The target is an unannotated protein from unclassified Lentimonas, possibly just one domain of it.

Target sequence: MRKLITFLLLLSLTCSLSASDTSKSTKAAIKDAFSLQQVDEMPMQTYQSKLAYPKKLLEKGIEGEASIELIISKNGDVIATTVIKTTHPEFGKAAQDAIKKWKFKPGTKNGKAVQVRTQIRIPFSIAPKI

Starting minibinder: QRLARRVLEFPAKEDGPRRLLFLQPGAYIYVEYDKGDFLIYPNFTADPNEKAIAKIKPGESADITLDGRRYRVTVEMEKKGDMVSATLTVRRL

Predicted starting complex, target first:
Amino acid sequence: MRKLITFLLLLSLTCSLSASDTSKSTKAAIKDAFSLQQVDEMPMQTYQSKLAYPKKLLEKGIEGEASIELIISKNGDVIATTVIKTTHPEFGKAAQDAIKKWKFKPGTKNGKAVQVRTQIRIPFSIAPKI
Amino acid sequence: QRLARRVLEFPAKEDGPRRLLFLQPGAYIYVEYDKGDFLIYPNFTADPNEKAIAKIKPGESADITLDGRRYRVTVEMEKKGDMVSATLTVRRL
């Protein structure tokens, strides 16, 4: 039996105690994040929230896309999101709101969990082909 | 040329999670285990009726296109109890 799981839980608790200045901590986390090219194991998604189509754009039949940069923490949480490109501001917001709730098994380097910066493109389509 | 070999784990049950798999920087798919087969989706979309772009039986391959680039995905499976371990090998064509 491995005792490492209990130790990891204690480490996550200590990190939460230092989070009173989230704006400054988020900036530092972004600078310290690894790219997908730099990790040994890439993050793997464990939870995805549903994506909400903006009602006004759906009613008008407007399609498009948004590209979101995200930081995946050592705990597998999405701790930062930035809209890189969007065909409409409401698509960017909808994608951002969904991605913030996603969970991952974190990426690893040298056997240790690391923060990862990556981009995900989210298309908004109304009529799928059958 | 082989790009990646990745192991994904799934619960051996219905309505299991889809797993995001990065193929290379800037390219990814979603993989779903469904009744012994693996479904491939190109993106996470807002479309509630999204359809898989490929369905792969264990030991078989499928060719997919993402942003004008072609890939061959091969899946091998090992089933242990309540878990399915899928080894995906990805080649750029």
């Amino acid at each position: 039996m491995r005792k490492l799981i209990t130790f990891l839980l204690l480490l996550s608790l200590t990190c939460s105690l230092s989070a009173s200045d989230t704006s400054k901590s988020t900036k530092a986390a972004i600078k310290d994040a690894f790219s997908l090219q730099q990790v040994d194991e890439m993050p793997m998604q464990t939870y995805q929230s549903k994506l909400a189509y903006p009602k006004k754009l759906l009613e008008k039949g407007i399609e498009g896309e948004a590209s979101i940069e995200l930081i995946i923490s050592k705990n597998g949480d999405v701790i930062a999101t930035t809209v890189i490109k969007t065909t409409h501001p409401e698509f960017g917001k909808a994608a951002q709101d969904a991605i913030k709730k996603w969970k991952f098994k974190p990426g690893t380097k040298n056997g240790k969990a690391v923060q990862v910066r990556t981009q995900i493109r989210i298309p908004f389509s109304i009529a799928p082909k059958i | 040329q082989r790009l990646a070999r990745r192991v994904l784990e799934f619960p051996a049950k219905e309505d299991g999670p889809r797993r995001l798999l990065f193929l290379q920087p800037g390219a990814y798919i979603y993989v779903e285990y469904d009744k012994g087969d693996f479904l491939i989706y190109p993106n996470f979309t807002a479309d509630p009726n999204e359809k898989a772009i490929a369905k792969i039986k264990p030991g078989e391959s499928a060719d997919i296109t993402l942003d004008g680039r072609r890939y061959r995905v091969t899946v091998e499976m090992e089933k242990k109890g309540d878990m399915v371990s899928a080894t995906l090998t990805v080649r750029r064509l």

All structures and outcomes here come from computation, and no affinity has been measured.

Round 1 is D47S. Binder D47 sits in a loop and only brushes target S125 and A127. Against the starting design, predicted binding gives a large advantage to the variant. Serine touches the same residues just as lightly, but contacts appear elsewhere: binder R6 with target M44, binder R19 with target T46, and binder L20 with target W102. A small, neutral side chain may let the binder settle more closely than a carboxylate does. D47S is carried forward as the running best.

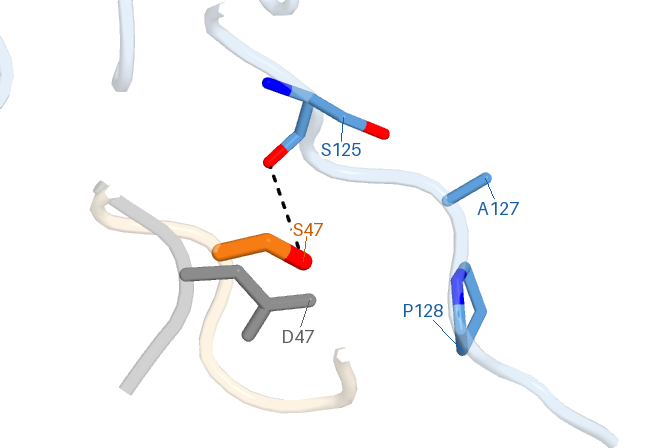
D47S near target S125, A127 and P128, with the old side chain gray, the new one orange and target residues blue. Here and below, any dashes link polar atoms that lie close in one sampled model; the text counts only contacts that most of the models share.

Round 2 is L20I, in the binder's second strand. L20 makes a backbone hydrogen bond to target Q45 and rests against Q45, W102 and I120. When introduced into this binder, L20I is predicted to impair binding severely. The variant has no reliable placement on the target. Isoleucine is just as hydrophobic but branches closer to the backbone, so shape probably matters here.

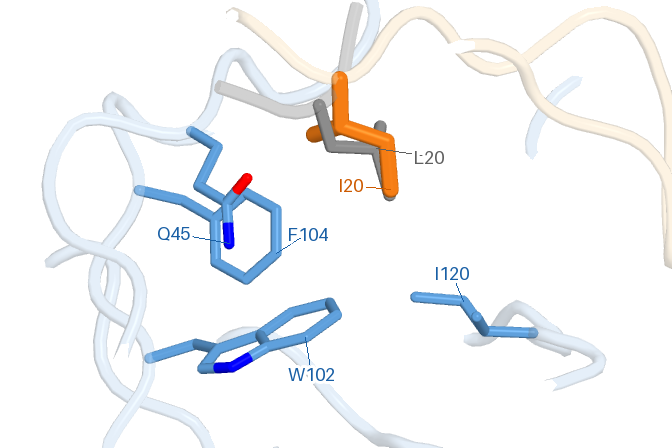
L20I with target Q45, W102, F104 and I120.

Round 3 is F44P. Binder F44, in a loop, nestles among target Q48, L51, A98, W102 and I122. The predicted effect of F44P is that binding gets weaker. Proline keeps only W102 and I122, and other binder contacts go too: L20 with target W102, F22 with target I120, and A46 with target Y53. New hydrogen bonds, from binder R18 to target Q48 and between the backbones of binder P48 and target A127, do not compensate. Proline is probably too small to fill this largely hydrophobic pocket.

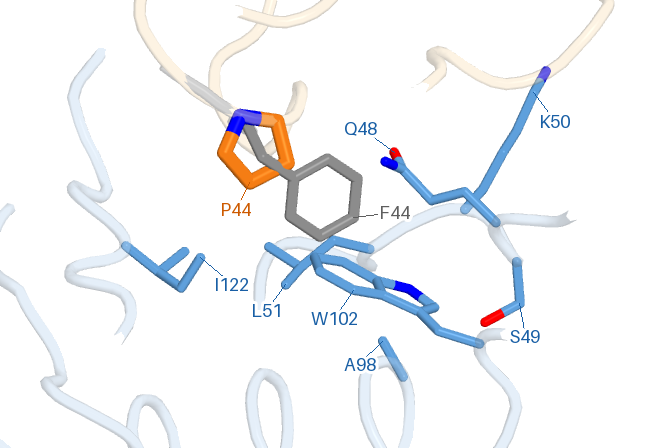
F44P among target Q48, L51, A98, W102 and I122.

Round 4 is K13D, at a binder loop position with no steady target contact. For this variant, we'd expect binding to be much weaker than the running best's. Its position on the target is uncertain. Contacts do not explain this, though the charge reversal could act at a distance or disturb the loop.

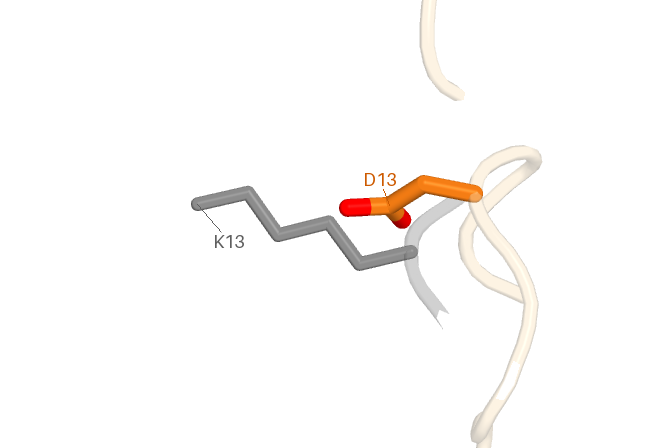
K13D, with no target residue close enough to be drawn.

Round 5 is N43S. Binder N43 lies in a loop against target P123. In predicted binding, the running best has a large advantage over N43S. No dependable complex emerges. Asparagine's amide may supply a fit against the proline, or support for the binder loop, that serine cannot.

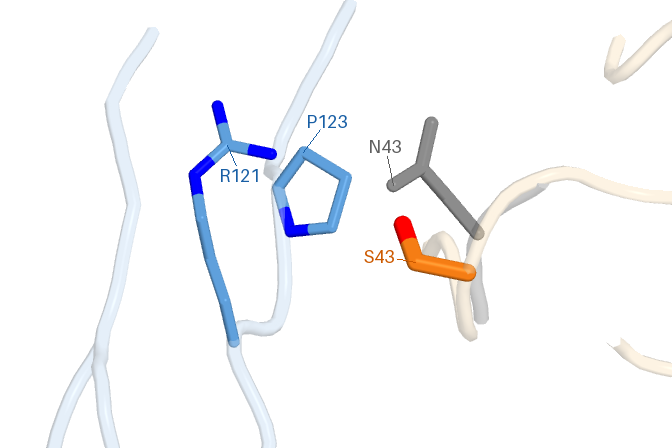
N43S beside target R121 and P123.

Round 6 is T45F. Binder T45, in the same loop, hydrogen-bonds to the backbone of target P123. Introducing T45F is predicted to impair binding greatly. The variant cannot be placed with confidence. Phenylalanine has no hydroxyl to offer the target backbone, and its ring may also crowd the site.

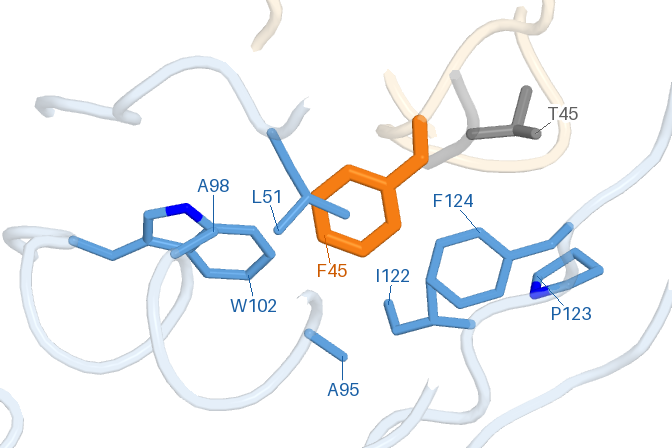
T45F with target L51, W102, I122, P123 and F124.

Round 7 is N49Q. Binder loop residue N49 grazes target A127, P128 and K129. The predicted effect of N49Q is that binding gets weaker. Glutamine sits against A127 and keeps the amide chemistry, so the contacts offer no clear reason for the drop.

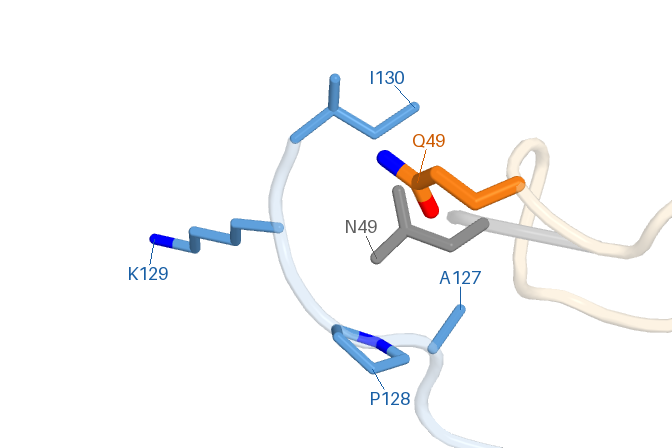
N49Q near target A127, P128, K129 and I130.

Round 8 is R6D. Binder R6, on the first strand, leans on target M44. We'd expect the R6D variant to bind far more weakly than the running best. Its binding arrangement is unresolved. Arginine's long aliphatic stem can cover a methionine, whereas aspartate is short and reverses the charge; either difference could matter.

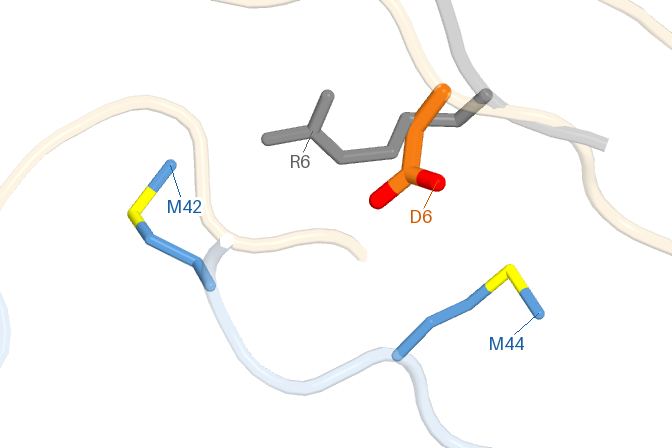
R6D beside target M42 and M44.

Round 9 is F22H. Binder F22, on the second strand, contacts target L36, M42, P43, T118 and I120. Comparing F22H with the running best, predicted binding strongly favors the running best. No trustworthy pose is found. Histidine keeps a ring, but a smaller and more polar one, which probably suits this mostly nonpolar patch poorly.

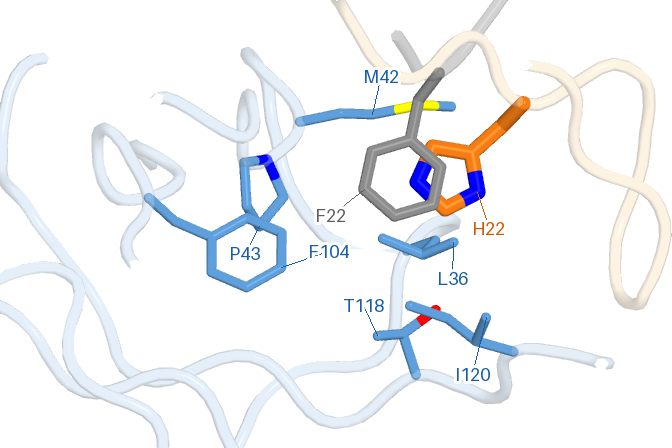
F22H among target L36, M42, P43, T118 and I120.

Round 10 is F44K, at the binder ring held by target Q48, L51, A98, W102 and I122. In this binder, F44K is predicted to impair binding sharply. The variant has no well-defined place on the target. Lysine is long but lacks the ring's broad face, and burying its charge would likely be costly.

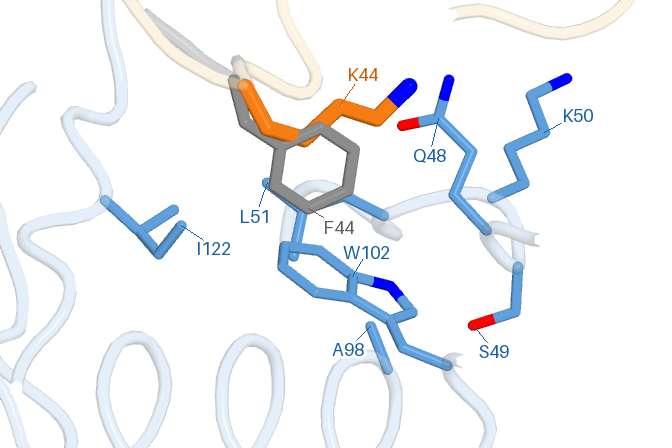
F44K with target Q48, K50, L51, W102 and I122.

Round 11 is N43Y, again at the binder asparagine lying on target P123. The expected effect is that binding gets weaker. Tyrosine still touches P123, but binder R6, R19 and L20 lose their contacts with target M44, T46 and I120, respectively. The bulky ring may shift the binder. Since smaller and larger replacements both fall short, asparagine seems to offer a particular fit.

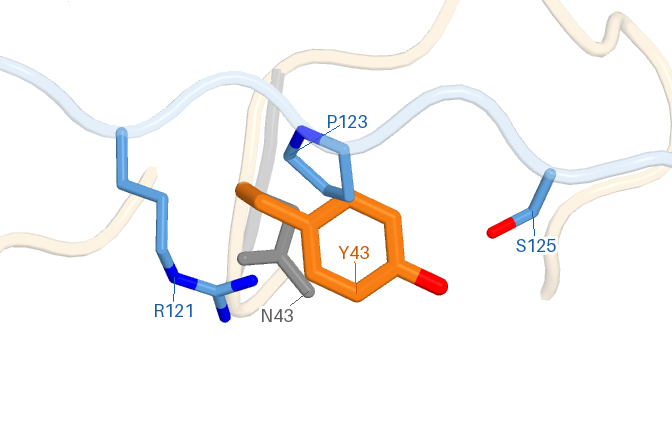
N43Y beside target R121, P123 and S125.

Round 12 is F44I, replacing the binder phenylalanine that reaches target Q48, L51, A98, W102 and I122. For F44I, we'd expect binding to be much weaker than the running best's. Isoleucine keeps Q48, W102 and I122 but misses L51 and A98. Binder L20 also loses target W102, and binder F22 loses target I120. Taken with proline and lysine, this suggests that the pocket needs the size and flat shape of a ring as well as hydrophobicity.

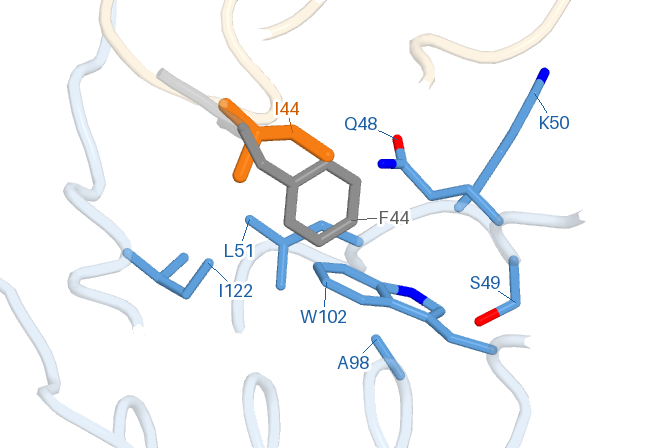
F44I among target Q48, L51, A98, W102 and I122.

Round 13 is F22R, at the binder ring covering target L36, M42, P43, T118 and I120. Between F22R and the running best, the predicted advantage in binding goes to the running best by a wide margin. The variant's docking is uncertain. As with histidine, a polar group is probably a poor partner for these nonpolar surfaces.

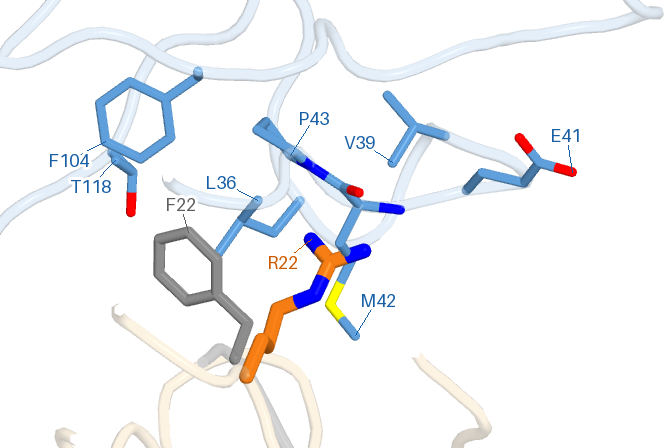
F22R, laid onto the earlier design's pose, near target L36, E41, M42, P43 and T118.

Round 14 is S47L. Binder S47 makes only glancing contact with target S125 and A127. When introduced, S47L is predicted to impair binding heavily. No reliable complex is obtained. Serine outdoes both aspartate and leucine, which suggests that this loop position has little room for anything larger, whether charged or hydrophobic.

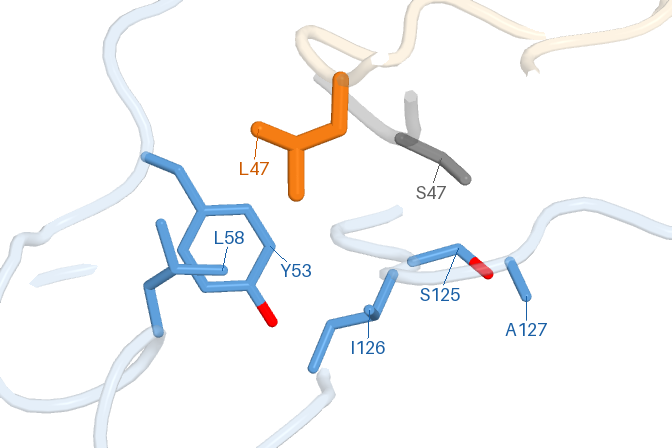
S47L with target Y53, L58, S125, I126 and A127.

Round 15 is R18E. Binder R18, in the loop before the second strand, just reaches target Q45 and Q48. The predicted effect of R18E is that binding gets much weaker. The variant lacks a credible pose. Such light contacts explain little, but a negative charge may be unwelcome here.

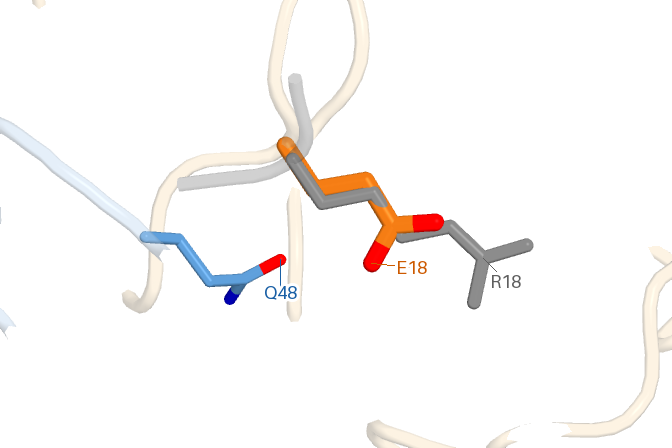
R18E beside target Q48.

Round 16 is R18S, at the same binder arginine skimming target Q45 and Q48. For R18S, we'd expect binding to be much stronger than the running best's. Serine hydrogen-bonds to target Q48, while binder F22 gives up its contact with target P43. A short hydroxyl side chain appears to suit Q48 better than a long, charged one. The positive charge is evidently dispensable, so glutamate's result more likely reflects its own charge or length. R18S joins D47S in the running best.

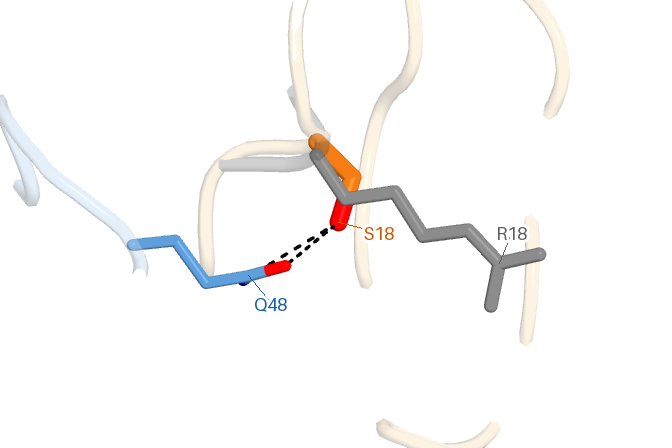
R18S beside target Q48.

Round 17 is N49Y. In the running best, binder N49 rests on target A127. N49Y against the running best, in predicted binding, is about a tie. Tyrosine also rests on A127, so the added ring seems to gain nothing. Its tolerance also argues against simple crowding as the reason for glutamine's result. N49 stays.

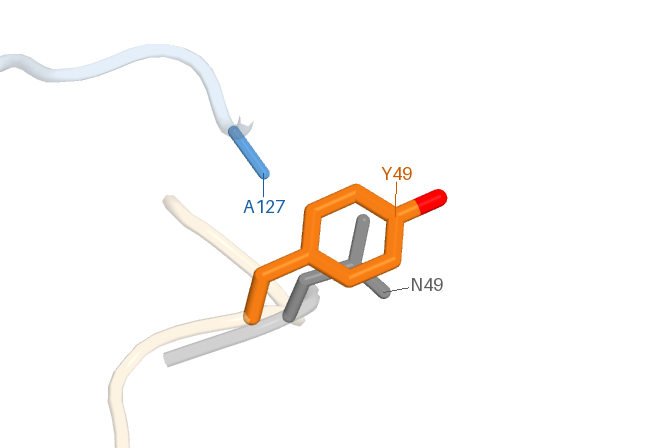
N49Y beside target A127.

The best design overall is R18S/D47S. It has a confidently modelled interface and is predicted to bind much more strongly than the starting design.

Final sequence: QRLARRVLEFPAKEDGPSRLLFLQPGAYIYVEYDKGDFLIYPNFTASPNEKAIAKIKPGESADITLDGRRYRVTVEMEKKGDMVSATLTVRRL

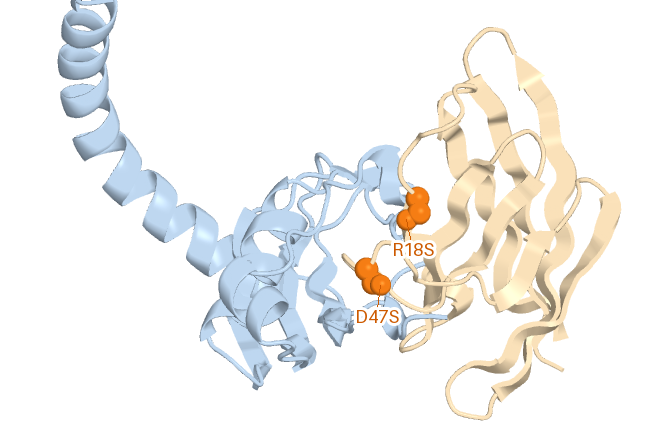
The final complex, with the target pale blue, the binder pale orange and the side chains that differ from the start as orange spheres.

For this target, the predictions favor a binder with closely fitted hydrophobic anchors. Binder F44 fills the pocket around target L51, A98, W102 and I122, and binder F22 covers target L36, M42, T118 and I120. Both positions appear to need a large nonpolar ring. Binder L20 lies on target W102 and I120 and hydrogen-bonds through its backbone to target Q45, and even isoleucine is a poor substitute. Binder P25 on target L36 and Q37, Y28 on target I120 and R121, R19 on target T46, and A46 on target L51 and Y53 also contribute contacts, but are not varied here.

Around these anchors, the predictions favor small, neutral, polar residues on the binder: serine at 18 to hydrogen-bond with target Q48, serine at 47, and asparagine at 43 and threonine at 45 near target P123. They also favor keeping binder R6 against target M44, while binder position 49 does about equally well with asparagine or tyrosine and worse with glutamine. They argue against smaller or polar replacements for the aromatic anchors, bulky side chains at binder positions 43, 45 and 47, and acidic residues at 6, 13, 18 and 47.